# Mutating a nanobody against a sponge death domain-containing protein

The target is a death domain-containing protein from Amphimedon queenslandica.

Target sequence: PVESNNGTQIKQVNHQSSDKNLLDKEPKLKDLHRLFDSSAAHFLTIGTALDVEVDDLSHSEKSTSDKLRAVFKRWIDSNEGVTWRNALKVCEDYPEKFGKVKAGVDKFLESDRALKEYLK

Starting nanobody, numbered sequentially rather than by an antibody scheme: QVQLVESGGGLVRPGGSLRLSCAASGSSISGFILGWYRQAPGKQRELVARILGEGLTEYADSVKGRFTISRDNAKNAVYLQMNSLKPEDTAVYYCNAYNPLRGGLDYWGQGTQVTVSS

A model of the two together, with the target as the first chain:
Amino acid sequence: PVESNNGTQIKQVNHQSSDKNLLDKEPKLKDLHRLFDSSAAHFLTIGTALDVEVDDLSHSEKSTSDKLRAVFKRWIDSNEGVTWRNALKVCEDYPEKFGKVKAGVDKFLESDRALKEYLK
Amino acid sequence: QVQLVESGGGLVRPGGSLRLSCAASGSSISGFILGWYRQAPGKQRELVARILGEGLTEYADSVKGRFTISRDNAKNAVYLQMNSLKPEDTAVYYCNAYNPLRGGLDYWGQGTQVTVSS
């Protein structure tokens, strides 16, 4: 009888899956607005960093929170580099303005809620 | 890189219990999504239970109320407590891990056999 006796256990199999990298997922407007709202006064910095038009917003009567929302909506609609990675890069490039925001984004992205929302 | 090794499988009669363990080495699994999958002969591998980084759990409908997944980040381990076992639970059980913030590589163990038979 043939022993298939090279009965070596199958070794661990590693799969590369870039679609499972949360940092490459497109942020939703509701999450960006909520997480950045405490720094809404810096909407011009955010818009400039994301290469989003902001000049008309500077003269608007809208609240800074509403202007921030408009910046993020323009960014999302641009389809240009719309990722959590790039949102975090804005925070990293301007830490005196967004240090607390970065901490909040990091905490959100580590949460089970974010994982369910973005990795389904 | 993470290596996963399952243990705790075996032969058990219907209604019995088993506890599966999965030991991880190489790197910390803190923050990883961890899961147990199973595959019976001739069937596709299916998710049994999953536990997220903060402890949220998800279960296949066929095992809800009978199986409990847990994690122990300090011991770099994930467990599956299987109660009220049925012949339909017979399969090879695989441990899975991946880190959704660091490039999404899935890590799989080699599997442990669970046989539920009279």

All structures and effects on binding described here are a model's predictions, presumably reasonable but not measured.

## Trial 1: L56M and G103P

With L56M in CDR2 and G103P in CDR3, predicted binding was essentially unchanged. M56 kept leucine's backbone hydrogen bond and packing with target D112 and also reached target K116. P103, like the glycine, only grazed target N21. The pose shifted and binder Y98 gained a hydrogen bond to the backbone of target K20, without net benefit. The starting design remained the reference.

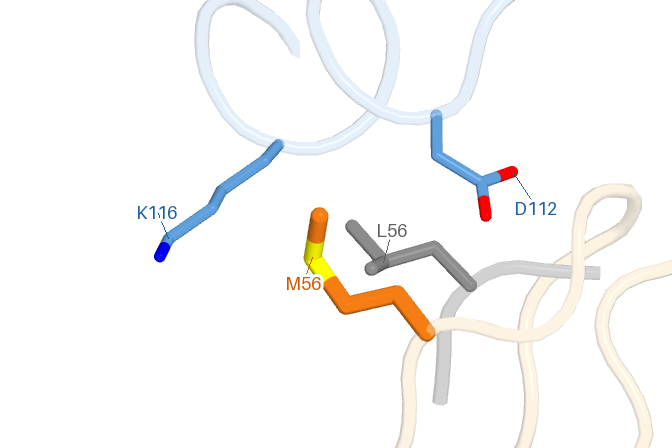
L56M beside target D112 and K116, with the old side chain in gray, the new one in orange and target residues in blue. Only one of the repeated predictions is pictured each time, with dashes for its possible hydrogen bonds; some don't hold up in repeat predictions, and the text doesn't count them.

## Trial 2: L105D

L105D in CDR3 improved predicted binding. The leucine had rested against target Q16, whereas the aspartate made no lasting contact, and the pose moved. An exposed position may suit a charged side chain better than a greasy one, but the contacts do not explain the gain. This variant became the reference.

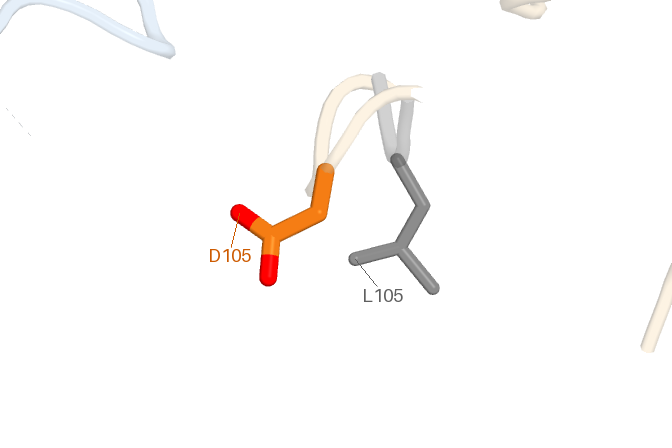
L105D, with the old binder laid onto the new pose and no target residue near enough to draw.

## Trial 3: L52H, E54H, E58Y and D106Q

Combining L52H, E54H and E58Y in CDR2 with D106Q in CDR3 greatly reduced predicted binding, and the binder could not be placed reliably. In the reference, L52 lay against target D112, L115 and K116, and E54 hydrogen-bonded to D112. Binder E58 and D106 formed salt bridges with target K116 and K20, respectively. Removing those charge pairs may have hurt, but no single mutation can be blamed. The reference was kept.

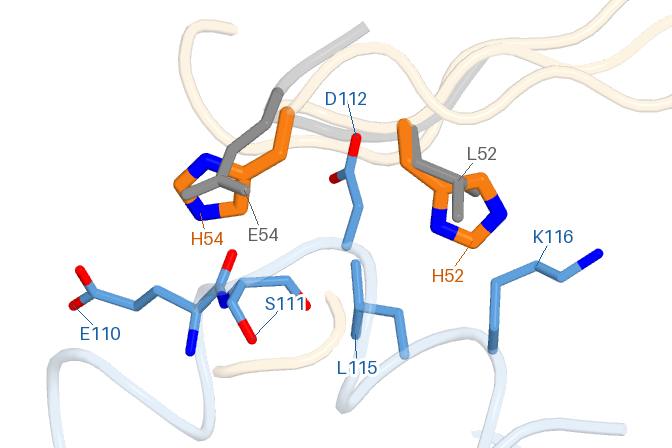
E54H and L52H laid onto the earlier design's pose, near target S111, D112, L115 and K116.

## Trial 4: G103P

On its own, G103P gave a poorer predicted binder and was not kept. The proline packed against target N21, which glycine had only brushed, and the pose shifted. Proline restricts the backbone, so it may have strained this version of CDR3 more than the added contact could repay.

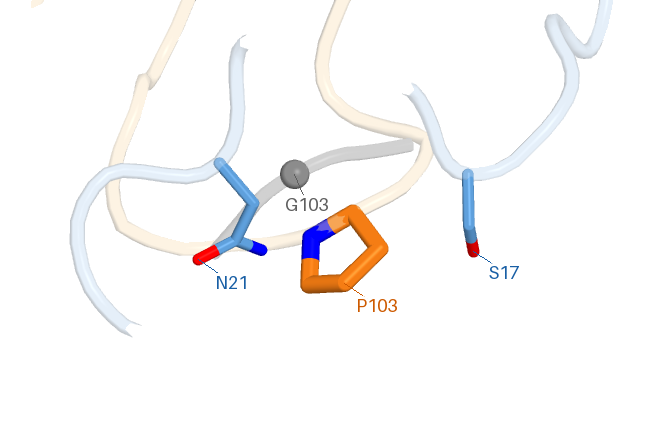
G103P near target S17 and N21, with the old binder laid onto the new pose.

## Trial 5: Y98H, P100L, G103N and G104L

Predicted binding fell sharply with the CDR3 mutations Y98H, P100L, G103N and G104L, leaving no dependable pose. Y98 had packed against target K20. P100 had covered target L115 and L119 while its backbone hydrogen-bonded to that of target L22. The two glycines had made little or no contact. Replacing a proline and two glycines together probably changed the loop's shape, and the set was discarded.

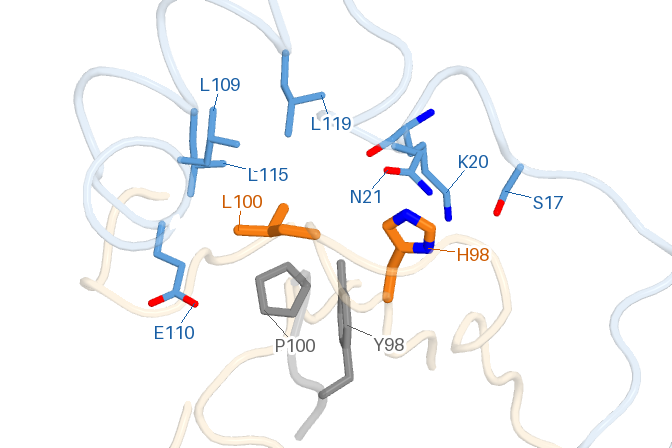
P100L and Y98H with target residues including K20, N21, L115 and L119.

## Trial 6: L52K, L56I, Y98F and D106N

L52K and L56I in CDR2, together with Y98F and D106N in CDR3, produced a much poorer predicted binder whose placement was uncertain. L52K put a charge where leucine had met target L115, and L56I added branching near a backbone that hydrogen-bonded to target D112. Beside target K20, Y98F removed a hydroxyl and D106N removed the charge needed for the salt bridge. Any of these could have contributed, and none was kept.

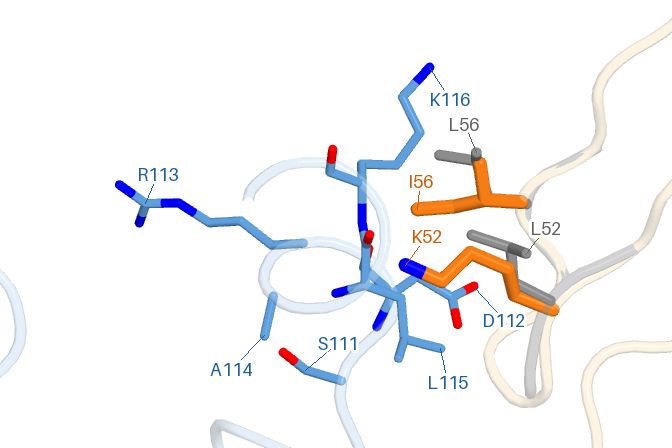
L52K and L56I laid onto the earlier design's pose, near target D112, L115 and K116.

## Trial 7: G53L, Y98W, G103P and D105R

G53L in CDR2, with Y98W, G103P and D105R in CDR3, improved predicted binding. L53 preserved glycine's backbone hydrogen bond to target D112 and added packing against target E110 and L115. W98 stayed on target K20, and its larger ring also reached target L119. P103 only skimmed target N21, and R105, like the aspartate, had no stable partner.

Greater coverage of the target's leucines is a plausible explanation, although the mutations were not separated here. All four entered the new reference, including the proline that had been unfavorable alone.

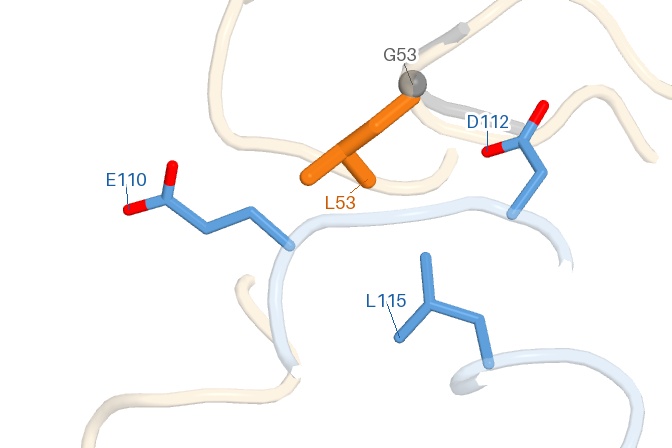
G53L beside target E110, D112 and L115.

## Trial 8: I33V and G104E

Pairing I33V in CDR1 with G104E in CDR3 strongly reduced predicted binding. I33 had packed against target L115, but valine, one carbon smaller, hardly reached it. Position 104 had no consistent contact before or after. The pose shifted, bringing binder P103 against target N21. Looser hydrophobic packing was a possible cause, and the reference stayed as it was.

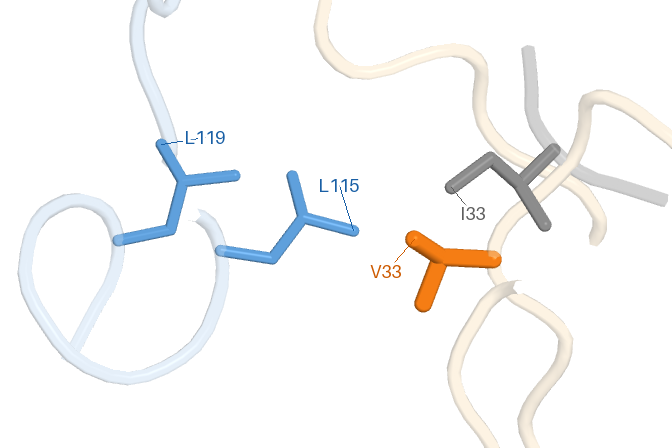
I33V near target L115 and L119.

## Trial 9: I33V and N99S

I33V combined with N99S in CDR3 also made a poorer predicted binder, though the drop was smaller. Again the valine largely lost touch with target L115 and the pose moved. Neither asparagine nor serine at position 99 engaged the target steadily. Suspicion therefore fell on the shared valine, and this pair was dropped too.

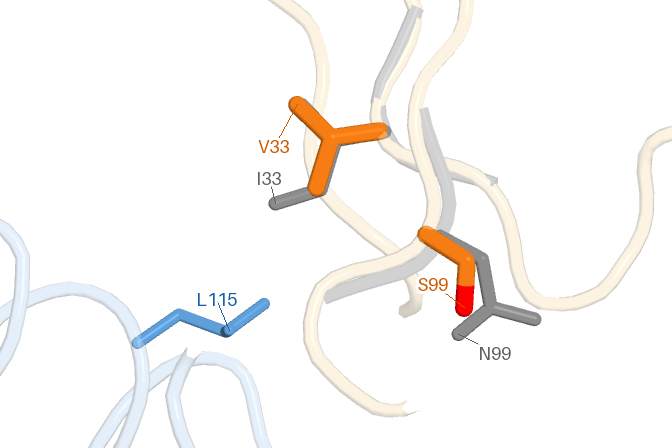
I33V and N99S with target L115, the old binder laid onto the new pose.

## Trial 10: N99S and G104E

Together, N99S and G104E gave a better predicted binder and became the reference. Neither position held a contact before or after, so they probably acted through the shape of CDR3.

In the shifted pose, the binder's framework residue Y37 hydrogen-bonded to target D19, binder R50 to the backbone of D19, and binder N96 to target K20. In exchange, binder P100 lost its backbone bond to target L22, and binder L101 left target L22 and L23, now lying against target D106, L109 and E110. This result also strengthened the case against I33V in the previous two trials.

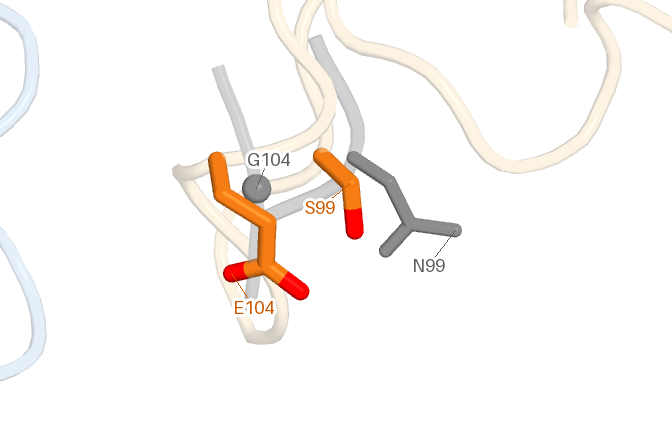
G104E and N99S, with the old binder laid onto the new pose and no target residue within drawing distance.

## Trial 11: S28T, L53G, W98Y and E104G

Predicted binding was greatly reduced by S28T in CDR1 plus the reversions L53G, W98Y and E104G, and no convincing pose emerged. L53G removed the side chain that lay on target E110, while W98Y shrank the ring spanning target K20 and L119. Binder S28 and E104 had lacked steady contacts. Lost packing or an altered loop could account for the result, and the reference was retained.

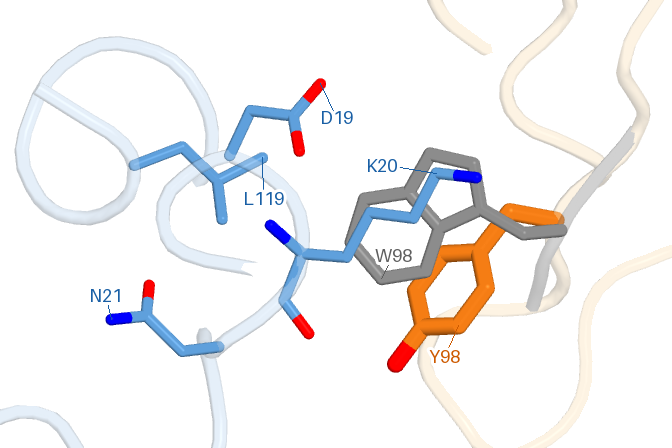
W98Y laid onto the earlier design's pose, near target D19, K20, N21 and L119.

## Trial 12: G55T

The single CDR2 mutation G55T made a far poorer predicted binder and was rejected. Threonine kept the backbone hydrogen bond to target D112, but the pose changed. Binder L52 came off D112, and binder Y37 and R50 lost their bonds to target D19. Renewed contacts from binder P100 and L101 to target L22, and a new one from W98 to target H15, did not compensate. Glycine may permit a turn that branched threonine adopts poorly.

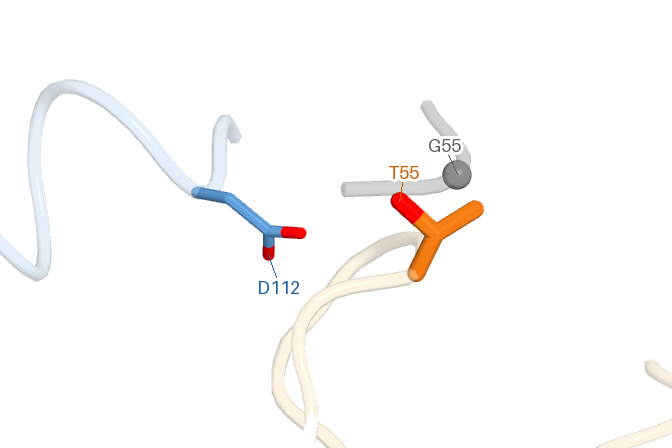
G55T beside target D112.

## Trial 13: W98F

W98F in CDR3 sharply reduced predicted binding. Phenylalanine still lay against target K20 but fell short of target L119. As the pose shifted, binder Y37 and R50 released target D19, while binder P100 and L101 returned to target L22 and L23, respectively. This lone change suggests that tryptophan's broad ring helped hold the pose by bridging K20 and L119. W98 was kept.

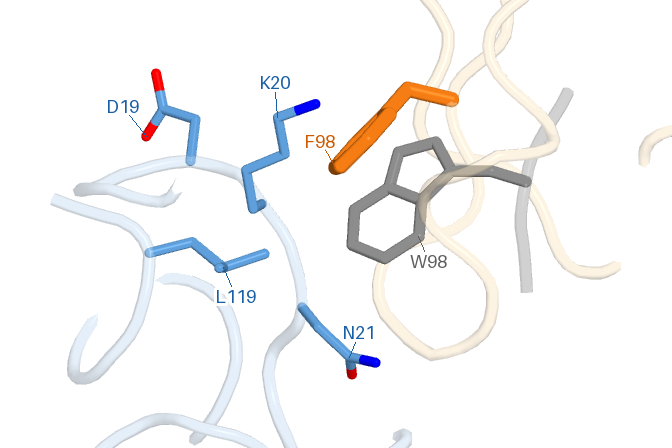
W98F with target D19, K20, N21 and L119.

## Trial 14: L52S and L56F

The CDR2 pair L52S and L56F yielded a much poorer predicted binder. S52 hydrogen-bonded to target D112 but gave up leucine's packing on D112 and L115. F56 still touched target D112 and K116 but lost its backbone bond to D112. Nearby, binder L53 lost its hold on target E110 and D112, and binder E54 left target S111, although binder Y37 gained contact with target K20. The new hydrogen bond apparently could not replace the loop's close fit, and neither mutation was carried forward.

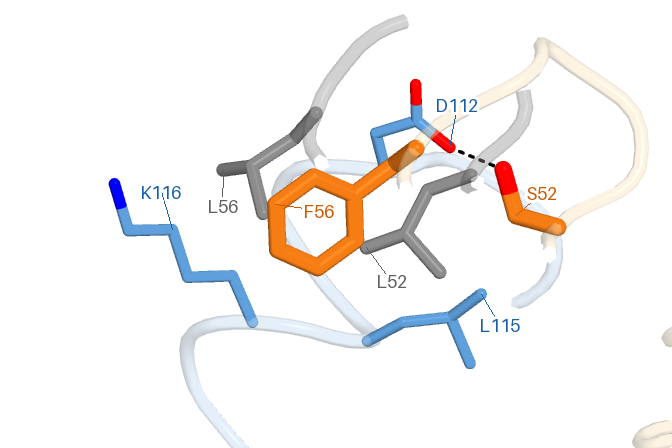
L56F and L52S near target D112, L115 and K116.

## Trial 15: E54Y

E54Y in CDR2 greatly reduced predicted binding, despite removing a negative charge close to target D112. Tyrosine retained the backbone hydrogen bond and packing with D112. It lost glutamate's hydrogen bond to the D112 backbone and its contact with target S111. The pose moved, again parting binder Y37 and R50 from target D19. Glutamate's hydrogen bonding probably outweighed the repulsion, and E54 stayed.

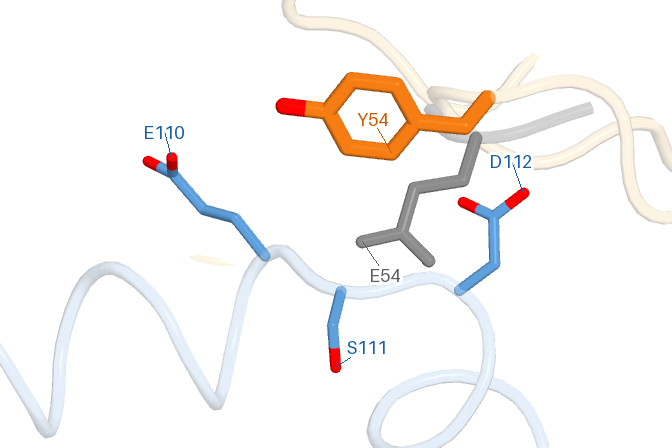
E54Y beside target E110, S111 and D112.

## Trial 16: I33D, L52W, E54R and L101T

With I33D, L52W, E54R and L101T, spread across the three CDRs, predicted binding was far weaker and the pose was unresolved. I33D put a charge beside hydrophobic target L115, and L52W added bulk to the same patch. E54R offered a charge complementary to target D112 but removed glutamate's hydrogen-bond acceptor. L101T shortened the side chain lying on target D106, L109 and E110. Their separate effects are unknown, and the reference was unchanged.

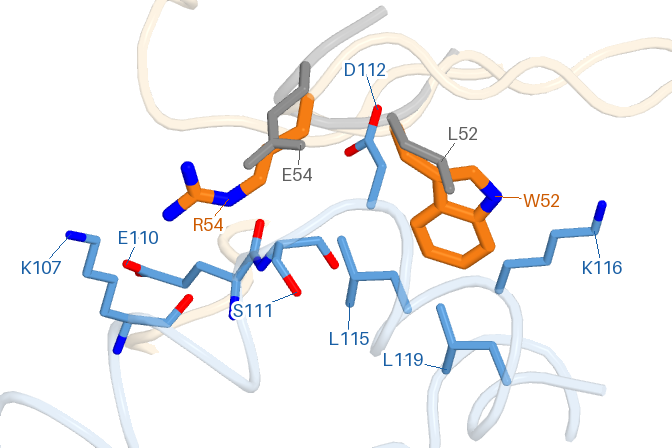
E54R and L52W laid onto the earlier design's pose, near target E110, S111, D112, L115 and K116.

## The final design

The best design came from trial 10 and differed from the start by G53L, Y98W, N99S, G103P, G104E and L105R. It was a far better predicted binder than the starting nanobody, with a confidently modelled interface.

Final sequence: QVQLVESGGGLVRPGGSLRLSCAASGSSISGFILGWYRQAPGKQRELVARILLEGLTEYADSVKGRFTISRDNAKNAVYLQMNSLKPEDTAVYYCNAWSPLRPERDYWGQGTQVTVSS

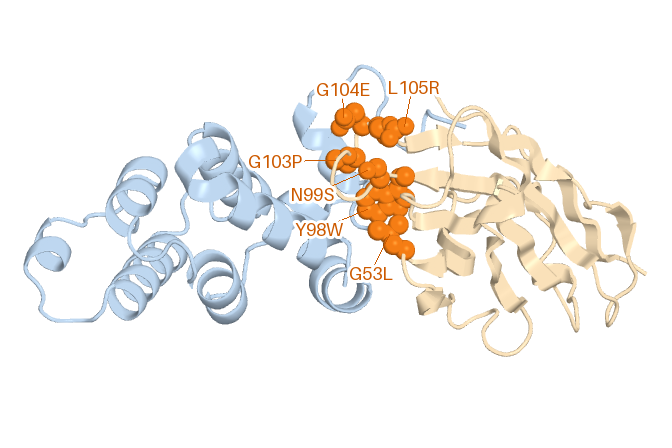
The whole final complex, with the target in pale blue, the binder in pale orange and side chains that differ from the start as orange spheres.

## What the predictions favor against this target

The predictions favor hydrophobic cover for the target's helical leucines. Binder I33, L52 and P100 met L115, L101 met L109, and P103 met L23. Position 98 favored tryptophan, large enough to span target K20 and L119.

Around target D112, they favor a CDR2 turn whose backbone hydrogen-bonds to the target from positions 53 to 56. That turn carried leucines at 53 and 56, a hydrogen-bonding glutamate at 54 and glycine at 55. The target's D19 and K20 loop suited polar partners: binder Y37, R50 and N96 for hydrogen bonds, and acidic binder D106 for a salt bridge to K20. Binder S99 and E104 were favored as a pair, apparently through an indirect effect on the pose.

The clearest changes to avoid are a smaller ring at 98, threonine at 55 and tyrosine at 54, each of which greatly reduced predicted binding by itself. Shrinking I33, replacing L52 and neutralizing binder D106 also look unfavorable, though these were only tried alongside other mutations.